Replacements in a minibinder against dihydrolipoyllysine-residue acetyltransferase

The target is the dihydrolipoyllysine-residue acetyltransferase component of a bacterial pyruvate dehydrogenase complex.

Target sequence: MDFAKFGPIETKPLSRIQKISGANLSRNWVMIPHVTFNDECDITELEDFRKTVGKEWEKSGLKISPLAFIIKAAAEALKAFPTFNSSLDGDNLVLKQYYHIGFAADTPNGLVVPVIKDADKKGLRQIAQELTDLSKLAREGKLKPTDMQGATFTISSLGGIGGTSFTPIVNAPEVAILGVCKSQIKPVWNGKEFAPRLMCPLSLSFDHRVIDGAAAARFTVHLGKLLSDVRRLIL

Starting binder sequence: MDPLLRDRVELLDIYLRKGGPAAETVAERARRGLSAIIDEWNRRFPEERFPASESMTPADLNDLVRRYLARARQ

Computed backbone of the complex, before any changes:
């Protein structure tokens, strides 16, 4: 296509990361029959707790983001729903008994997915520290290949930007990916009145060859319950 | 002390001080996690034993958290 026929243009080469990511995303989109289940959960109490934890940890310079809690909750949910922690390998379903949670990070050169390994064996403080360290390495372009390998489940959080939902692309060979959008205060009926609640949108994309819609709904609802009750998450 | 258990006790302390739900509810919903904390404590400090999670009162829970963190701080 000769775009210059229609007006002035500028040409920029894609970065190496953009080229590799684009090829992978195209393959995953074409090869995986995607479905996305959308829901939202009440994180009013979780956010209040996160702010309190953040103040406590200010002295040691450690920041705590909502993503740290979501990673912890995902690791717990994957134990309850093993199929979501699997991969399709030919005629076999590989059920993984380790829990490595990837998180998508946008960088100037493209999308990368650092991995928090053994997320089920790490406390919130350690997860928060690793998130900070891996995010810094991602921005600096210093992630090693091993830092981006071996995820069993991936989270793509757009909570700092916006949106009510999206259809994240499954990161093969994983079978599901959780999208998290911007939380917003909403009036929620409590049986007596409308009360202000902080609602977090969740978008779960999954490989429908492995996971059906009912299973996706149950997983997402369960994850929402973990995020809505701080006691379930810290104990 | 186990670092994972210490992390859980730290977060529980913050939660209880903020005015979270009654200790009975916490013990009921997280019995397995609380049992691990109690078992580790009772093993390390047999002179200061706490009851099983099913028998733990709110006072016992607050006391366990307080003493656990005091020893973790040295």
């Amino acid at each position: 296509m000769d775009f210059a026929k229609f007006g002035p243009i500028e040409t920029k080469p894609l970065s190496r990361i953009q080229k590799i990511s684009g090829a992978n995303l195209s393959r995953n989109w074409v090869m995986i029959p995607h479905v996305t289940f959308n829901d939202e959960c009440d994180i009013t109490e979780l956010e209040d707790f996160r702010k309190t934890v953040g103040k406590e940890w200010e002295k040691s310079g450690l920041k705590i983001s909502p993503l740290a809690f979501i990673i912890k909750a995902a690791a717990e949910a994957l134990k309850a729903f093993p199929t979501f922690n699997s991969s399709l390998d030919g005629d076999n379903l590989v059920l993984k008994q380790y829990y490595h949670i990837g998180f998508a990070a946008d960088t100037p050169n493209g999308l990368v997915v650092p991995v928090i390994k053994d997320a089920d064996k790490k406390g919130l403080r350690q997860i928060a520290q690793e998130l900070t360290d891996l995010s810094k390495l991602a921005r600096e372009g210093k992630l090693k290949p091993t830092d981006m390998q071996g995820a069993t489940f991936t989270i793509s959080s757009l909570g700092g930007i916006g949106g009510t939902s999206f259809t994240p692309i499954v990161n093969a060979p994983e079978v599901a990916i959780l999208g998290v959008c911007k939380s917003q205060i909403k009036p929620v009926w409590n049986g007596k009145e409308f009360a202000p609640r902080l609602m977090c949108p969740l978008s779960l994309s999954f490989d429908h060859r492995v996971i059906d819609g009912a299973a996706a709904a149950r997983f997402t609802v369960h994850l929402g319950k973990l995020l809505s009750d701080v006691r379930r998450l810290i104990l | 002390m186990d670092p994972l258990l210490r992390d859980r006790v730290e977060l529980l302390d913050i939660y209880l001080r903020k005015g979270g739900p009654a200790a009975e509810t916490v013990a009921e919903r997280a019995r397995r996690g609380l049992s691990a904390i109690i078992d580790e404590w009772n093993r390390r400090f047999p002179e200061e034993r706490f009851p099983a999670s099913e028998s733990m009162t709110p006072a016992d829970l607050n006391d366990l958290v307080r003493r656990y963190l005091a020893r973790a701080r040295q």

All structures and binding effects described here are computed, and none has been measured.

In the starting binder, L4 rests against target K121 and K122, while loop residue G20 and nearby A22 make no lasting target contact. What do L4I, G20Y and A22G do together?

The predicted effect is strongly positive, and this variant becomes the current lead. Y20 lies against target D48 and F49 and hydrogen-bonds to D48 and T52. I4 keeps the contact with target K121, G22 grazes target R231, and binder T25 gains a hydrogen bond to that arginine. The tyrosine's ring and hydroxyl plausibly extend the interface, though its contribution is not isolated.

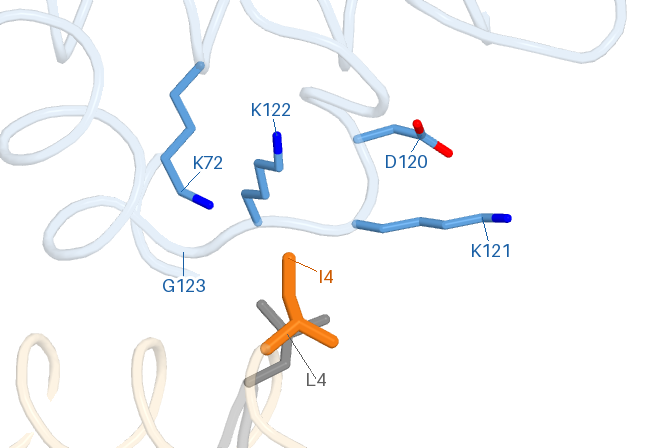
L4I near target K72 and D120 through G123, with the old side chain gray, the new one orange and target residues blue. Throughout, dashed lines are the polar contacts of just the one model drawn; the text counts only contacts that most of the models share.

Binder G33, in the third helix, only brushes target L235. How does G33D fare?

It is predicted to be harmful, so glycine stays. D33 makes no persistent target contact. Elsewhere, binder L12 loses target L235 and binder T25 loses target R231, while binder E10 gains target W57. These mixed shifts offer no clear explanation.

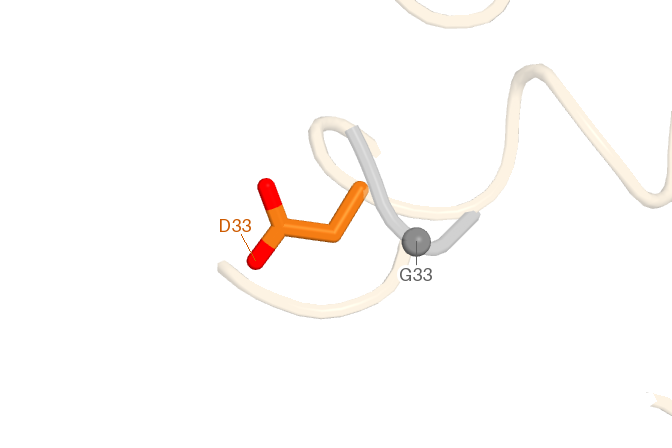
G33D, with the old binder laid onto the new pose and no target residue close enough to draw.

Binder Y15 sits against target F49, V230, R231 and I234, while binder R17 and R29 form salt bridges with target E56 and D229, respectively. What follows from Y15L, R17K and R29I?

The variant is a much poorer predicted binder and is set aside. L15 retains only target R231 and I234, K17 loses the bridge, and I29 touches target L235 instead. Leucine probably covers less of the hydrophobic surface than tyrosine, but any of the replacements could contribute.

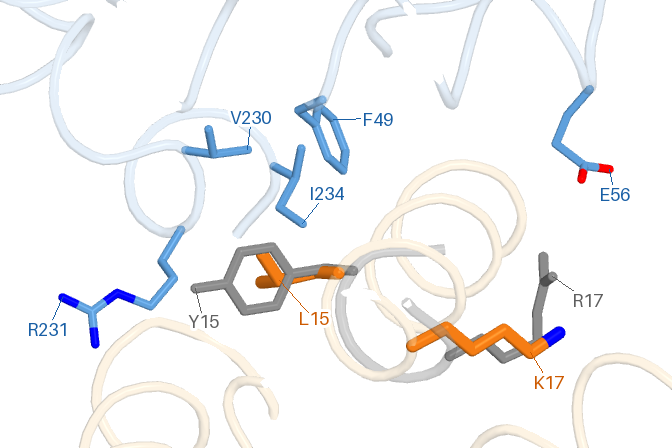
Y15L and R17K with target F49, E56, V230, R231 and I234.

Binder K18, late in the first helix, leans on target T52. What does K18A change?

It is predicted to destabilize the complex, and lysine is kept. A18 scarcely reaches target T52. The longer side chain seems useful here, since the prediction worsens even though binder Y20 gains hydrogen bonds to the target backbone.

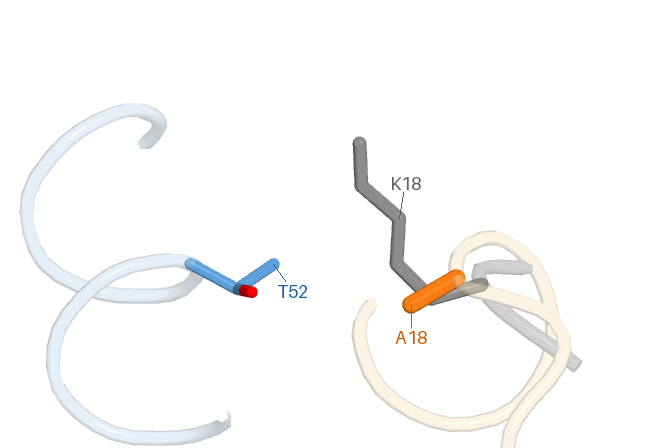
K18A beside target T52.

Binder L11 nestles among target F49, V53, L124 and I234. Binder Y15 covers the adjoining surface, and binder T25 hydrogen-bonds to target R231. What is the effect of L11I, Y15Q and T25E?

The combination is predicted to be highly deleterious and is dropped. No reliable bound arrangement emerges, so new contacts cannot be assigned. Reshaping the leucine while exchanging an aromatic ring for a polar amide may disrupt the hydrophobic center of the interface.

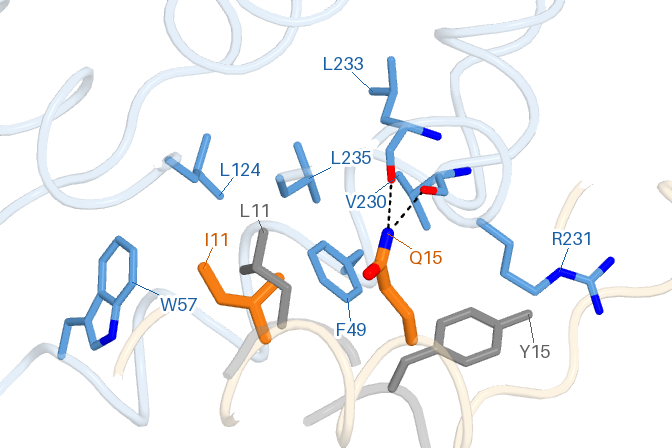
L11I and Y15Q with target residues including F49, L124, V230 and R231.

Binder V9 has no regular target partner, whereas binder Y15 meets target F49, V230, R231 and I234. How do V9L and Y15W compare with the current lead?

Their predicted effect is strongly negative, and neither is retained. The binder cannot be placed with confidence. Tryptophan may be too bulky for the space tyrosine occupies, although an effect of V9L cannot be excluded.

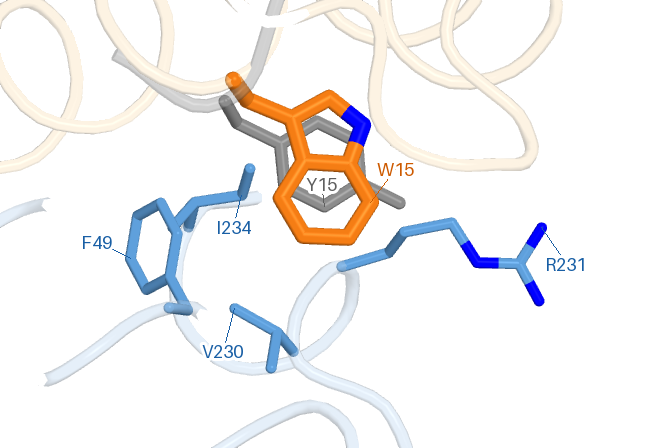
Y15W with target F49, V230, R231 and I234.

Binder S35 lies in the third helix without any sustained target contact. Does S35Q matter?

It is predicted to be helpful and joins the current lead. Q35 also stays clear of the target, and binder E10 loses its salt bridge with target R125, so contacts do not explain the gain. Glutamine's greater preference for helices might steady the binder's own fold.

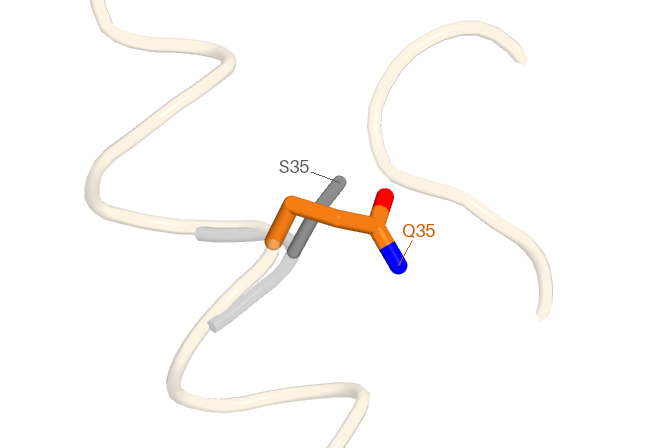
S35Q, with no target residue near enough to show.

Binder R8 rests on target L235 and hydrogen-bonds to its backbone. Binder L11 contacts target F49, L124 and I234, and binder K18 now just skims target D48 and T52. What happens with R8V, L11M and K18I?

They are predicted to destabilize the complex greatly and are discarded. The bound position becomes uncertain. Valine cannot supply arginine's side-chain hydrogen bond, and flexible methionine may fit less snugly than leucine, but these possibilities cannot be separated.

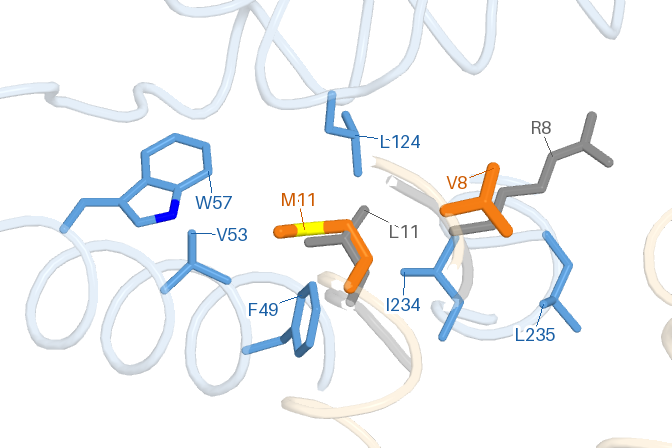
L11M and R8V with target F49, V53, W57, L124, I234 and L235.

Binder I4 touches target K121, while binder Y20 lies across target E45, D48 and F49 and hydrogen-bonds to that helix. Where do I4L and Y20I lead?

The result is a poorer predicted binder, leaving the current lead unchanged. L4 makes only glancing contacts, and I20 no longer engages the target. Isoleucine has neither the ring nor the hydroxyl, which supports a role for Y20, although position 4 again changes alongside it.

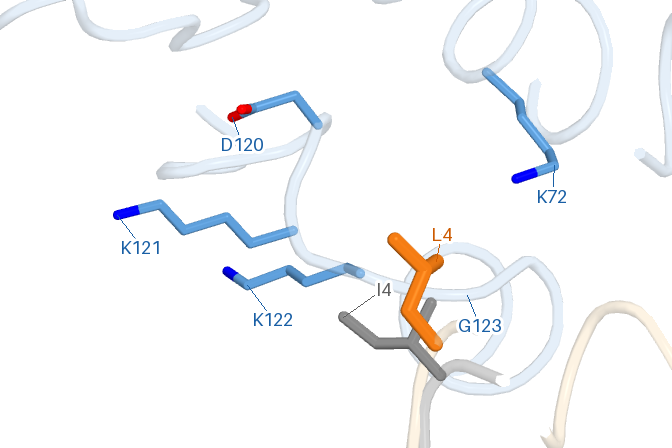
I4L with target K72, D120, K121, K122 and G123.

Binder R8 holds target L235, and binder L11 sits between target F49, L124 and I234. What about R8Y with L11A?

This pair is predicted to be very harmful and is not adopted. There is no dependable model of its contacts. Alanine would likely leave a gap among the target's hydrophobic side chains, and tyrosine may not reproduce arginine's bond to the backbone.

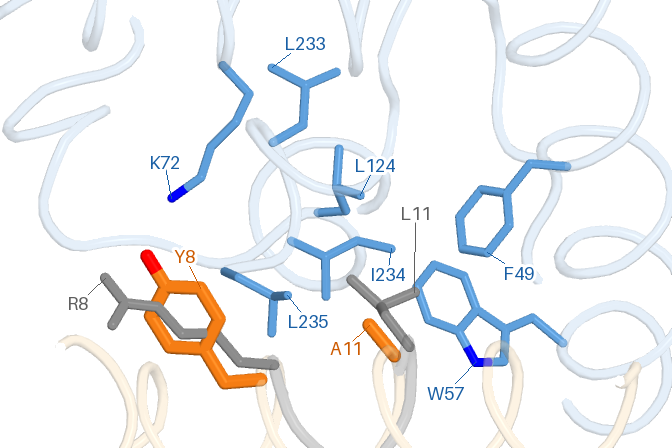
L11A and R8Y with target residues including F49, L124, I234 and L235.

Binder R6 has no stable target contact. Binder R29, in the second helix, pairs with target D229 and lies close to target R231 and R232. How does the design respond to R6L and R29A?

The replacements are predicted to be beneficial, and both enter the current lead. L6 remains off the interface, while A29 still touches target R231. Relief from repulsion between arginines may outweigh the lost salt bridge. Both replacements remove positive charge, however, and neither is tested alone.

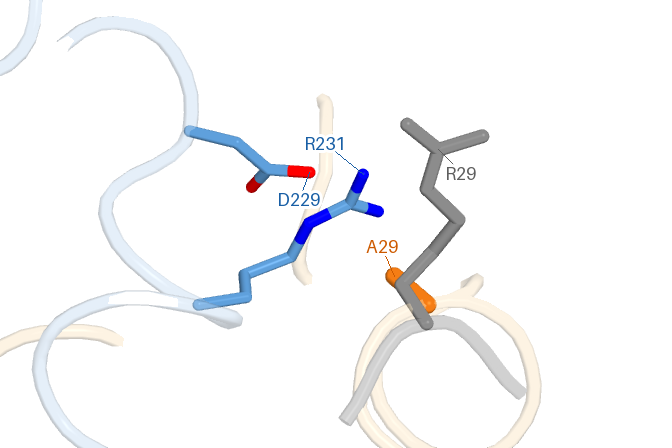
R29A with target D229 and R231.

Binder D7 hydrogen-bonds to the backbone of target L124 and R125. Binder P21 grazes target E45, and binder A30 contacts target L235. What do D7E, P21D and A30E bring?

The predicted effect is large and negative, so the current lead stands. E7 keeps the backbone bonds and adds a salt bridge to target R125, D21 finds no partner, and E30 approaches target D229. Binder V26 and A29 both lose target R231. Repulsion near D229 or removal of the proline may unsettle the binder's second helix.

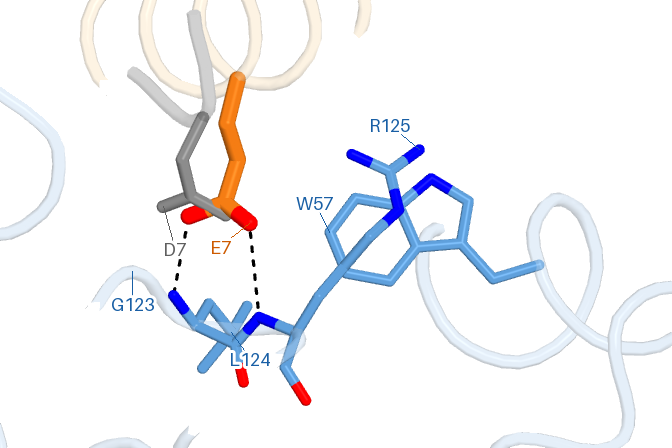
D7E with target W57, G123, L124 and R125.

Binder L11 meets target F49, V53, L124 and I234, and binder Y20 hydrogen-bonds to target D48 and the F49 backbone. How do L11I and Y20F turn out?

They give a far poorer predicted binder and are left behind. I11 loses target V53 and L124 while gaining L235, and F20 keeps only its contact with target F49. Altered branching and the missing hydroxyl are both plausible causes, suggesting that even close chemical relatives need not be interchangeable.

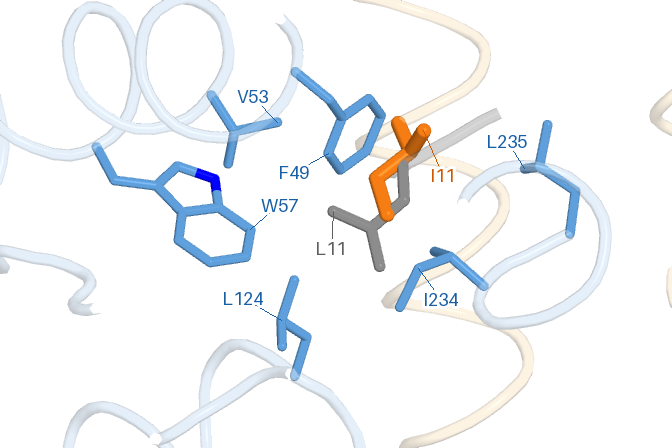
L11I with target F49, V53, W57, L124, I234 and L235.

Binder L11 occupies the patch around target F49 and L124, while binder L12 and A30 both touch target L235. What results from L11Q, L12A and A30V?

The set is predicted to be severely deleterious and is rejected. No trustworthy placement is found. Burying a polar amide and trimming the neighboring leucine could both weaken hydrophobic packing, while the part played by V30 is unknown.

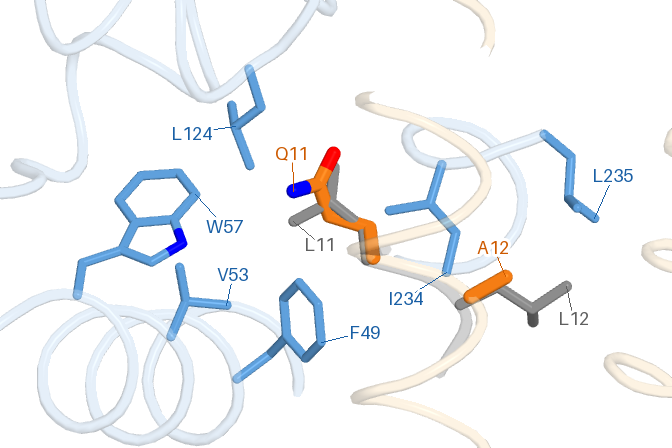
L11Q and L12A with target F49, V53, W57, L124, I234 and L235.

Binder D7 bonds to the target backbone at L124 and R125, binder E10 again pairs with target R125, and binder A30 rests on target L235. What is expected from D7A, E10I and A30S?

They are predicted to destabilize the complex sharply, and none is carried forward. The binding geometry is unresolved. Aspartate suits the exposed backbone NH groups at the start of a target helix, so losing it along with the nearby salt bridge may release this end of the interface.

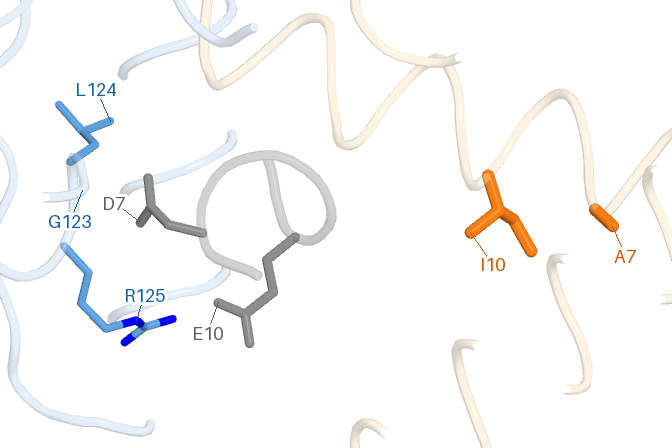
D7A and E10I with target G123, L124 and R125, the variant laid onto the earlier design's pose.

Binder R8 lies against the target's terminal residue, L235, and hydrogen-bonds to its backbone. What does R8H do by itself?

It is predicted to be very harmful, so arginine remains. H8 touches target I234 and L235 and hydrogen-bonds to target K72, but the L235 backbone bond disappears, as does the bond from binder Y20 to target F49. Arginine's reach and positive charge probably suit the end of the target chain better than a short, mostly neutral histidine.

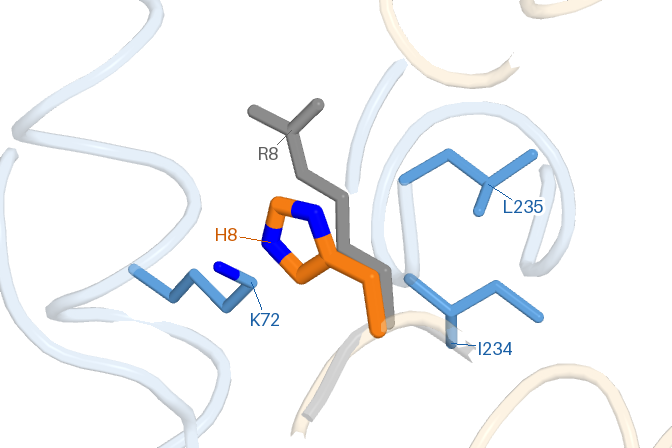
R8H with target K72, I234 and L235.

The best design overall comes from the eleventh trial and carries L4I, R6L, G20Y, A22G, R29A and S35Q. It is a far better predicted binder than the start, with a confidently modelled interface.

Final binder sequence: MDPILLDRVELLDIYLRKGYPGAETVAEAARRGLQAIIDEWNRRFPEERFPASESMTPADLNDLVRRYLARARQ

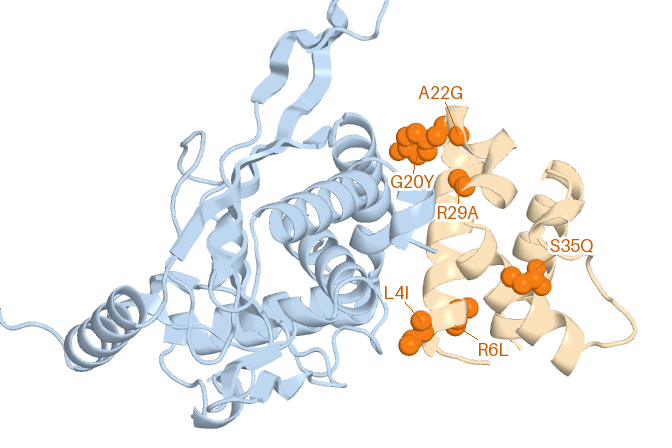
The whole final complex, with the target pale blue, the binder pale orange and side chains that differ from the start as orange spheres.

The predictions favor a binder whose first helix places leucine at 11 and tyrosine at 15, supported by L12 and I14, on the hydrophobic surface around target F49, V53, L124, V230, I234 and L235. Around this center, they favor aspartate at binder position 7 for the target backbone, arginine at 8 for target L235, lysine at 18 near target D48 and T52, and tyrosine at 20 for both packing and hydrogen bonding. Binder E10 and R17 supply salt bridges at the edges, and a small, uncharged residue at 29 appears to suit the target's nearby arginines. Off the interface, glutamine is preferred to serine at 35.

The predictions disfavor histidine at binder position 8, alanine at 18 and aspartate at 33, each tested alone. Evidence from combined replacements, which is less specific, also argues against changing the size, shape or polarity of binder L11 and Y15, removing the Y20 hydroxyl, stripping the acids from positions 7 and 10, or placing an acid beside target D229.